# Side-chain substitutions in a minibinder against a YdhG-like domain-containing protein

The surface covered by the binder ran from a helix near the N-terminus of the target, a YdhG-like domain-containing protein, across several strands to a glycine-rich loop. It combined exposed aliphatic and aromatic side chains with scattered charges. The binder was a 72-residue minibinder. All structures and binding outcomes described here were computed with a model, and none was measured.

Target sequence: MGKSVHDLLYDIRQLGEMQFRIIEAVRAVTMETIAPLEEEVKYGGILFTSGVQFGGVFAYKEHVSVEFSQGAKLDDRYGLLEGTGKGRRHLKLRSLSDISAKKLAFYLPLALQAARNCA

Starting binder sequence: VSRKLSLAELRILLEDKIQFIENEEEFEDFIPYFEDNYADGDDEDDEDFKKKMKNIAKEVFKKKKKKKKKKQ

Here is the predicted structure of the unmutated complex.
Amino acid sequence: MGKSVHDLLYDIRQLGEMQFRIIEAVRAVTMETIAPLEEEVKYGGILFTSGVQFGGVFAYKEHVSVEFSQGAKLDDRYGLLEGTGKGRRHLKLRSLSDISAKKLAFYLPLALQAARNCA
Amino acid sequence: VSRKLSLAELRILLEDKIQFIENEEEFEDFIPYFEDNYADGDDEDDEDFKKKMKNIAKEVFKKKKKKKKKKQ
Repeated sequence: MGKSVHDLLYDIRQLGEMQFRIIEAVRAVTMETIAPLEEEVKYGGILFTSGVQFGGVFAYKEHVSVEFSQGAKLDDRYGLLEGTGKGRRHLKLRSLSDISAKKLAFYLPLALQAARNCA
Repeated sequence: VSRKLSLAELRILLEDKIQFIENEEEFEDFIPYFEDNYADGDDEDDEDFKKKMKNIAKEVFKKKKKKKKKKQ
């Protein structure tokens, strides 16, 4: 077992209080939206698994990024996903209100379904 | 983040990604993950980009370890 979520969040809070608050809110929305949910600290962020790894959340200097492993294959009807890779897409969150404004709860179950279809 | 990152943009992204990676085992696992996410184009120049990316990542990780020791 590597670094705990608690230990990572402590480090993120030292980076910035807003990044800490945003990542906590992302975790809460993800737990509320996806069941069962497993979290693992890897690659400097938190990876999300529900039978298959489908995304993760990372705190950066100027924003929090929620990444979707197979975001290119989901129904991006709002056009809010960013990224140009073969599968991975992301949402950049710069405030707590971005969680709702960028439709995180809409994308999460779609991201999981896309990842399951590719597994 | 754009798939056609300049080397300067790549360094900034790597600094953000690596800031919370604390040991060499994690760092070694990070490299192929980052390649898969940020160097997965069909361009035949991908191997040159991957080589430059790996060198920058090692440099960033090495500097991070030196800063941590000096702070202690």

In the starting complex, binder helix 1 placed F20 against target L8, D11, I12, L15 and G44, while binder K17 met target Y60 and E67. From helix 2, binder F30 and Y33 lay against target Y43, and binder N37 hydrogen-bonded to target R88. Each design applied one or more substitutions to the running best, which at first was this starting binder.

## 1. N37→E

Predicted binding of the target improved after N37→E. The asparagine in helix 2 had engaged target R88. In a shifted pose, the glutamate hydrogen-bonded to target H63 and S65 and to K92 through a backbone contact, and lay against Y60 and H90. Its longer reach and carboxylate probably suited this polar patch. Binder K17 meanwhile left target Y60 for the backbone of G44 and A59. This design became the running best.

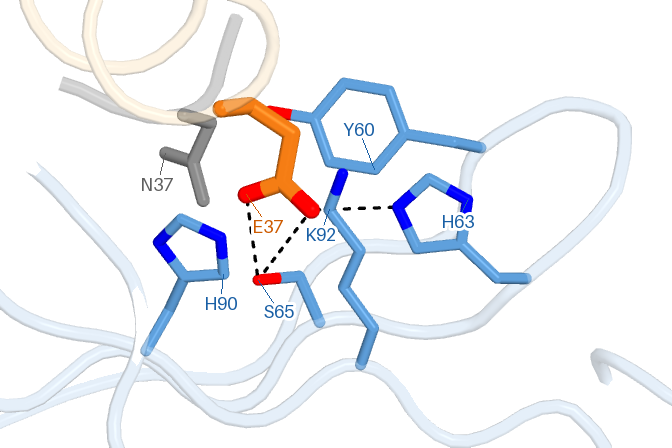
N37→E near target Y60, H63, S65, H90 and K92, with the old binder laid onto the new pose (old side chain gray, new orange, target residues blue). Here and below, any dashes link polar atoms that lie close in one sampled model; the text follows the consensus of the predictions, so the two can differ.

## 2. K17→M/F20→S

The model suggested that K17→M/F20→S greatly hindered recognition of the target, and it found no reliable pose. Both positions lay in helix 1. Methionine could not donate the lysine's hydrogen bonds to the backbone of target G44 and A59, and serine offered little to replace the ring against target D11 and I12. Either loss could have been responsible.

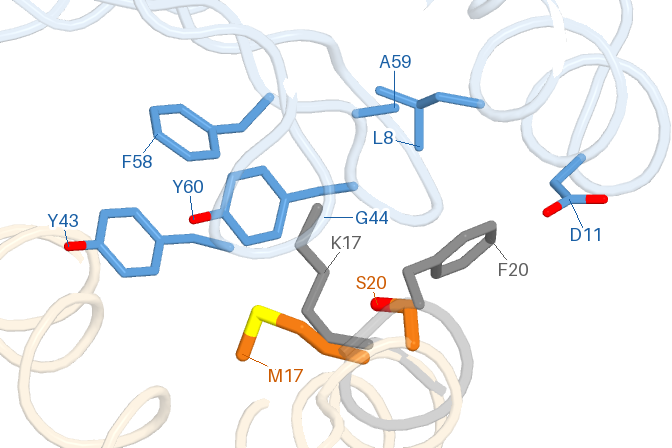
K17→M/F20→S laid onto the earlier pose, near target L8, D11, G44 and A59.

## 3. Y33→L

Against the running best, the predicted outcome of Y33→L was a large loss. The helix 2 tyrosine had rested among target Y43, F58, E67 and R88, and the variant could not be placed with confidence. In this version of the binder, the smaller leucine may have left too little contact to hold the helix in position.

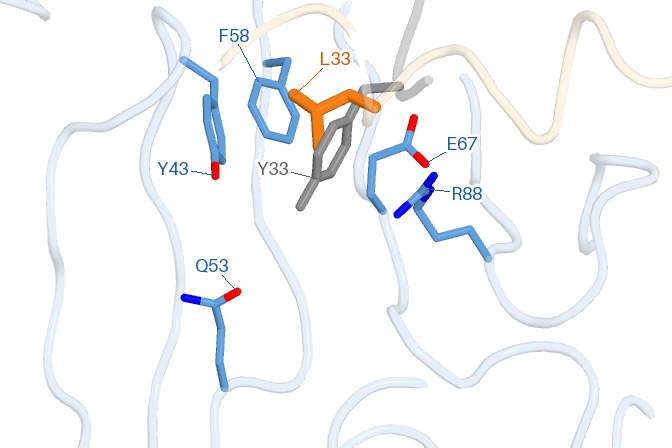
Y33→L beside target Y43, F58, E67 and R88.

## 4. F34→I/E37→T

Computed binding deteriorated after F34→I/E37→T, and the pose became uncertain. Binder F34 had only grazed target Y60, whereas E37 had hydrogen-bonded to target H63, S65 and K92. A short, neutral threonine would struggle to span that patch, although the isoleucine may also have disturbed helix 2.

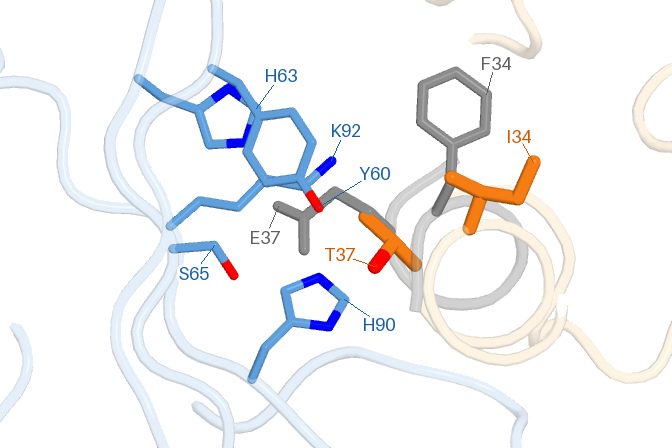
F34→I/E37→T laid onto the earlier pose, near target Y60, H63, S65 and K92.

## 5. Y33→I

According to the model, Y33→I severely impaired recognition, leaving no dependable pose. Like leucine, isoleucine lacked the ring that had reached target Y43, F58, E67 and R88. The two results suggested that, at this stage, hydrophobicity alone was insufficient at binder position 33.

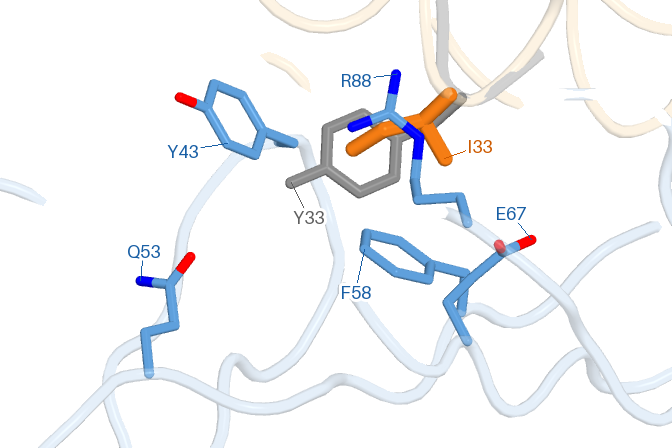
Y33→I beside target Y43, F58, E67 and R88.

## 6. D29→F/E37→D/A39→T

D29→F/E37→D/A39→T produced a large predicted loss, with no well-defined complex. Binder D29 had lain against target Y43, and A39, in the loop after helix 2, had brushed target T84. Aspartate preserved the charge at position 37 but shortened its reach toward target H63 and S65. That was a plausible cause, though inseparable from the other substitutions.

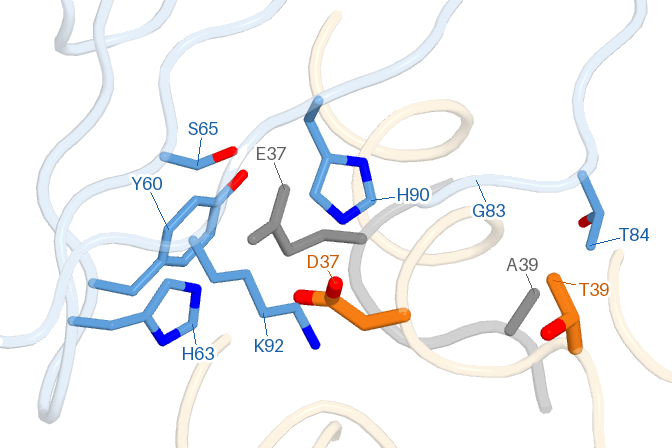
E37→D and A39→T laid onto the earlier pose, near target H63, S65, T84 and H90.

## 7. I21→L/E22→D/D29→F

Modelled binding worsened after I21→L/E22→D/D29→F, and no pose was convincing. Binder I21, in the loop after helix 1, and D29 had both contacted target Y43, while E22 had only skimmed target K3. Reshaping two neighbours of the same tyrosine may have spoiled the fit around it.

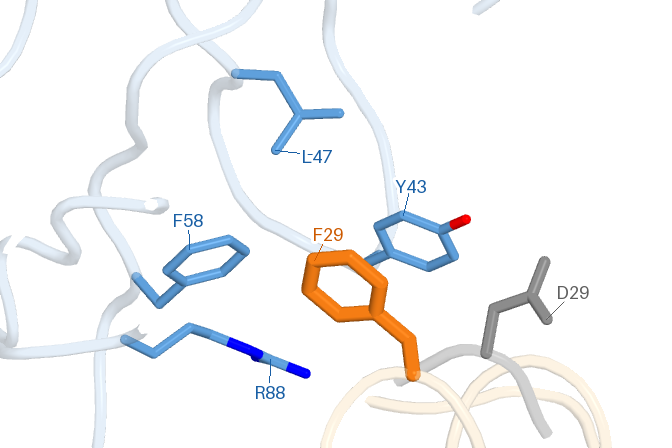
D29→F near target Y43, L47, F58 and R88.

## 8. D29→E/P32→E/Y38→R

The model indicated that D29→E/P32→E/Y38→R hindered recognition, and it could not settle on a placement. In helix 2, D29 had met target Y43, P32 had lightly touched target R88, and Y38 had rested against target Y60 and H63. Exchanging that ring for a flexible cation may have been costly, as may removing a proline that shaped the helix.

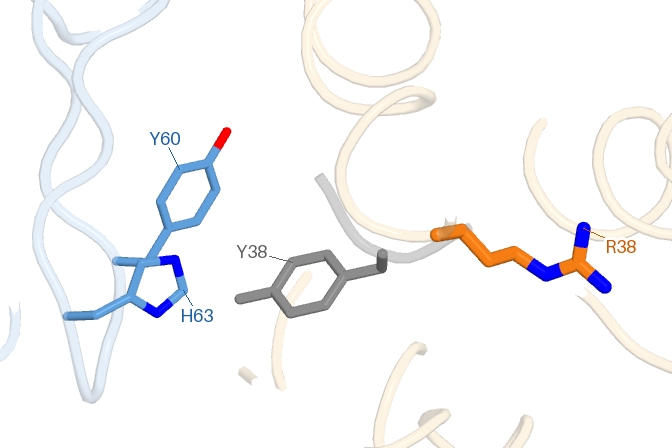
Y38→R laid onto the earlier pose, near target Y60 and H63.

## 9. I21→K/F34→M

The computed outcome of I21→K/F34→M was a heavy loss, without a trustworthy pose. Lysine put a charge where isoleucine had offered a nonpolar surface to target Y43. Binder F34 had made only marginal contact with target Y60, so any effect of methionine may have arisen within the binder.

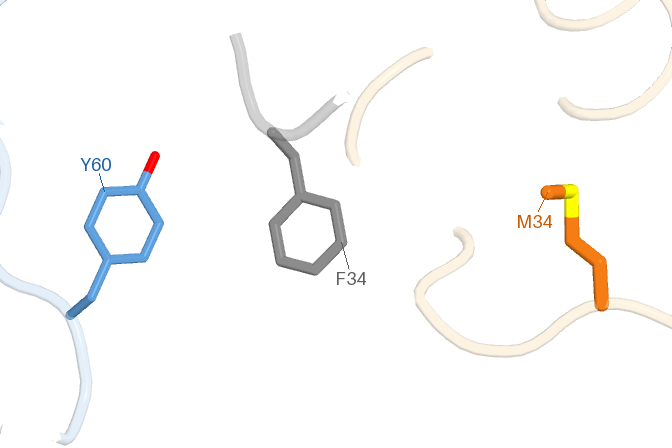
F34→M laid onto the earlier pose, near target Y60.

## 10. E22→R/D36→H

Predicted binding declined after E22→R/D36→H, and the binder's position was unresolved. Histidine removed the carboxylate with which D36, in helix 2, had formed a salt bridge to target R88. Arginine reversed the charge of a loop residue near target K3. Both changes seemed ill suited to these basic neighbours.

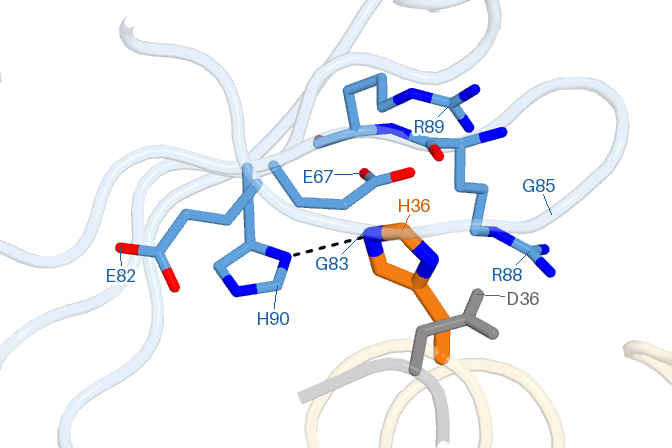
D36→H near target E67, R88 and H90.

## 11. K17→R/A39→I

The model suggested that K17→R/A39→I greatly enhanced recognition. Arginine kept the lysine's hydrogen bonds to the backbone of target G44 and A59, added the backbone of Y43, and lay against F58 and Y60. Its flat guanidinium, rich in donors, plausibly suited exposed carbonyls flanked by aromatic rings. The pose shifted, and binder L13 and D16 came against target Y60.

Isoleucine made no persistent target contact, where alanine had grazed T84. Arginine was therefore the likelier contributor, though it was not tested alone. Both substitutions were carried forward.

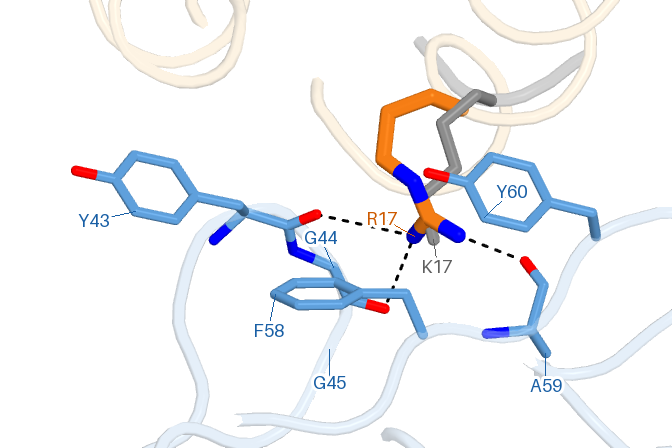
K17→R among target Y43, G44, F58, A59 and Y60.

## 12. D29→E/D36→L

Relative to the new running best, D29→E/D36→L was a predicted loss. Binder D36, although near the like-charged target E67, had contacted G83 and R88 and hydrogen-bonded to H90 and the backbone of T84. The variant docked differently, with L36 against target D11, I12 and L15, and position 29 moved from target Y43 to Y60, K61 and E62. Replacing a polar anchor with a hydrophobic side chain may have encouraged this rearrangement.

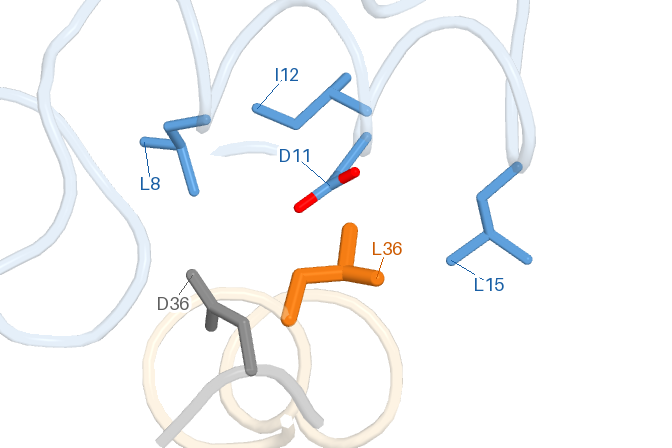
D36→L near target L8, D11, I12 and L15, with the old binder laid onto the new pose.

## 13. N23→K/I39→V

Computed binding improved after N23→K/I39→V. Neither loop position had been in steady contact, and the new residues were only peripheral, with K23 near target M1 and V39 near target T84, G85 and K86. Binder F20 gained target L8 and binder E22 formed a salt bridge with target K3, while binder R17 traded backbone bonds to target G44 and A59 for a hydrogen bond to Y60. The substituted residues' own contacts did not explain the gain. This design became the running best.

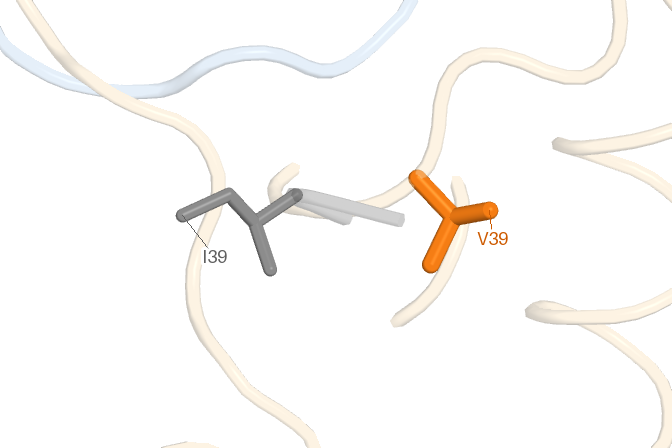
I39→V with the old binder laid onto the new pose, and no target residue close enough to be drawn.

## 14. F20→L/E26→D/Y38→S

In the model, F20→L/E26→D/Y38→S sharply reduced recognition and left no credible pose. Binder F20 had covered target L8, D11, I12, L15 and G44. In helix 2, E26 had contacted target K42 and hydrogen-bonded to the backbone of Y43, while Y38 had leaned on target H90. All three side chains became smaller, probably loosening several parts of the interface together.

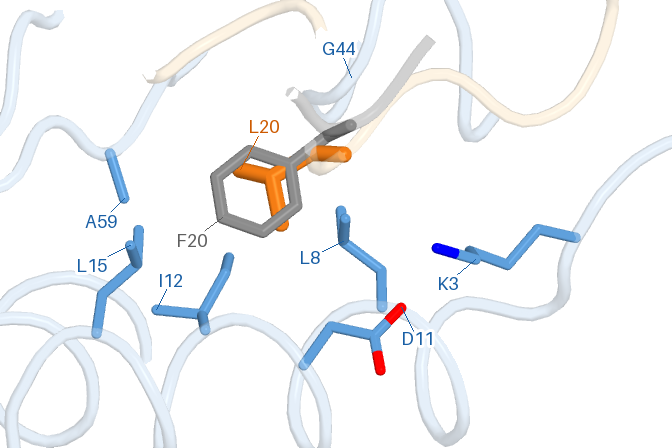
F20→L near target L8, D11, I12, L15 and G44.

## 15. G41→Q

The predicted result of G41→Q was a large loss. The loop glycine had just reached target K86, and glutamine found no lasting partner. The pose shifted, separating binder F20, E22 and E26 from target L8, K3 and K42, respectively. Such distant effects suggested that the loop needed a backbone conformation more readily adopted by glycine.

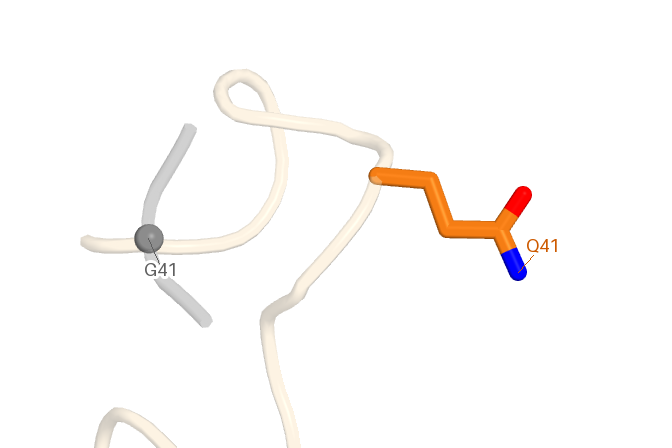
G41→Q with the old binder laid onto the new pose, and no target residue near enough to be drawn.

## 16. D29→Q/Y33→L/K65→M

Modelled binding improved after D29→Q/Y33→L/K65→M. Glutamine kept the aspartate's contact with target Y43 and added a hydrogen bond to it. Leucine retained target Y43 and R88 but gave up the tyrosine's contacts with L47, F58 and E67. Position 65, in helix 3, had no steady target contact before or after. Binder E37 moved against target E67 despite their like charges, and binder E44 met target K86.

Y33→L alone had been strongly unfavorable in design 3. The new glutamine, or the substitutions accumulated since then, may have made the ring dispensable. All three substitutions were retained.

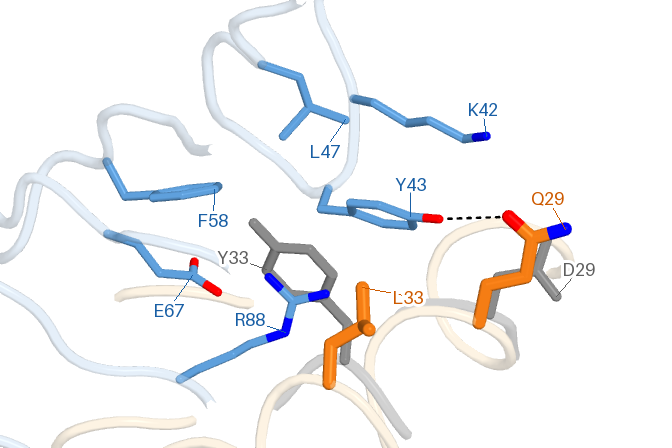
D29→Q and Y33→L near target Y43, L47, F58, E67 and R88.

## 17. Y38→H/D48→E

The model suggested that Y38→H/D48→E had little effect on recognition. Histidine preserved the backbone hydrogen bond to target T84 but lost the tyrosine's bond to Y60 and its contact with H90. Position 48, in helix 3, stayed clear of the target. A salt bridge gained between binder D42 and target K86 may have offset the one lost between binder E22 and target K3. The running best was unchanged.

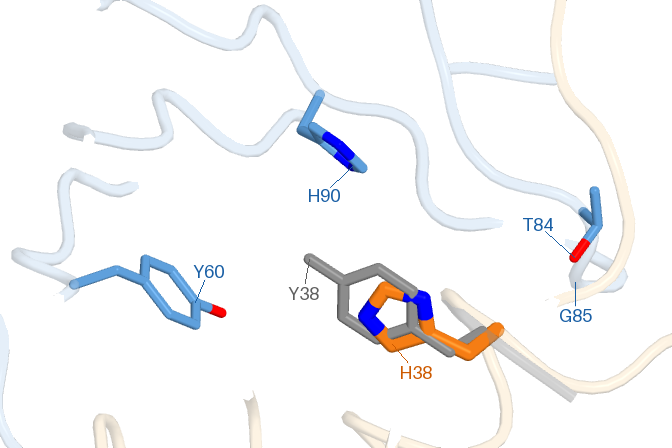
Y38→H near target Y60, T84, G85 and H90.

## 18. Q19→R

The computed outcome of Q19→R was essentially neutral. At this helix 1 position, glutamine had grazed target L15, and the longer arginine lay more fully against it. Binder R17, however, lost its hydrogen bond to target Y60, so the changes may have cancelled. The substitution was not kept.

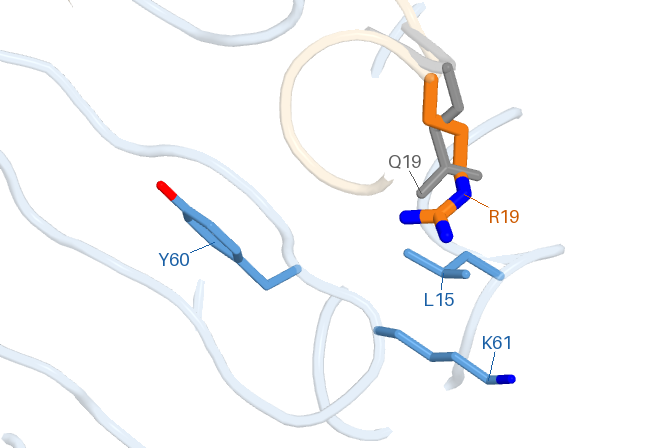
Q19→R near target L15, Y60 and K61.

## 19. Y38→H

Predicted binding remained comparable after Y38→H alone. Histidine again kept only the backbone hydrogen bond to target T84, while binder E37 took up contact with target H90 and binder R17 bonded to the backbone of target Y43. The tyrosine hydroxyl thus appeared dispensable, but histidine offered no advantage and was not adopted.

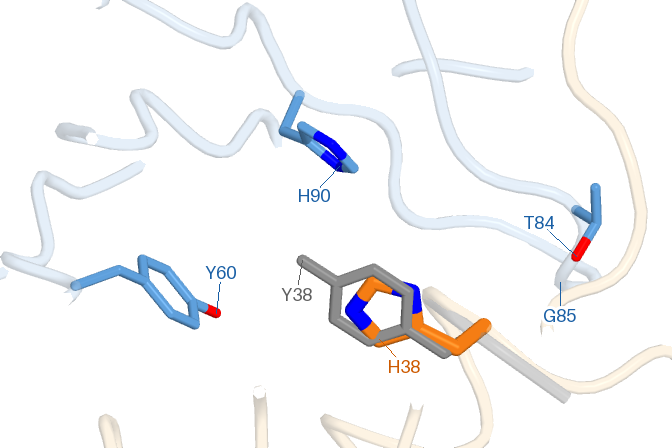
Y38→H as a single substitution, near target Y60, T84, G85 and H90.

## The final design and the preferences of the target

The best binder overall was design 16, which carried K17→R/N23→K/D29→Q/Y33→L/N37→E/A39→V/K65→M. It was predicted to bind far better than the starting binder, with a confidently modelled interface.

Final binder sequence: VSRKLSLAELRILLEDRIQFIEKEEEFEQFIPLFEDEYVDGDDEDDEDFKKKMKNIAKEVFKKKMKKKKKKQ

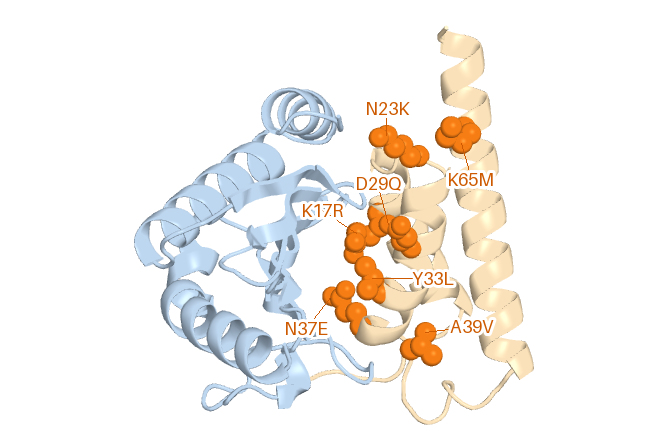
The final complex, with the target in pale blue, the binder in pale orange and side chains that differ from the start as orange spheres.

From helix 1, the predictions favored a large aromatic residue at binder position 20, over target L8, I12 and L15, and arginine at 17, against target F58 and Y60. Around target Y43 they favored isoleucine at 21, glutamate at 26 and a hydrogen-bonding glutamine at 29. Position 33 depended on context, requiring tyrosine early on but accepting leucine in the final combination.

At the target's glycine-rich loop, the predictions favored aspartate at binder position 36, paired with target R88, and glutamate at 37, hydrogen-bonded to target H90. Both also bonded to the loop's backbone. Position 38 accepted tyrosine or histidine, and position 41 favored glycine.

The predictions argued against shrinking the side chains at binder positions 20, 26 or 37, removing the charge at 17 or 36, placing a charge at 21, or replacing the ring at 38 with serine or arginine. These warnings came from combined substitutions and were therefore less certain than the modelled penalty for replacing binder G41 with glutamine.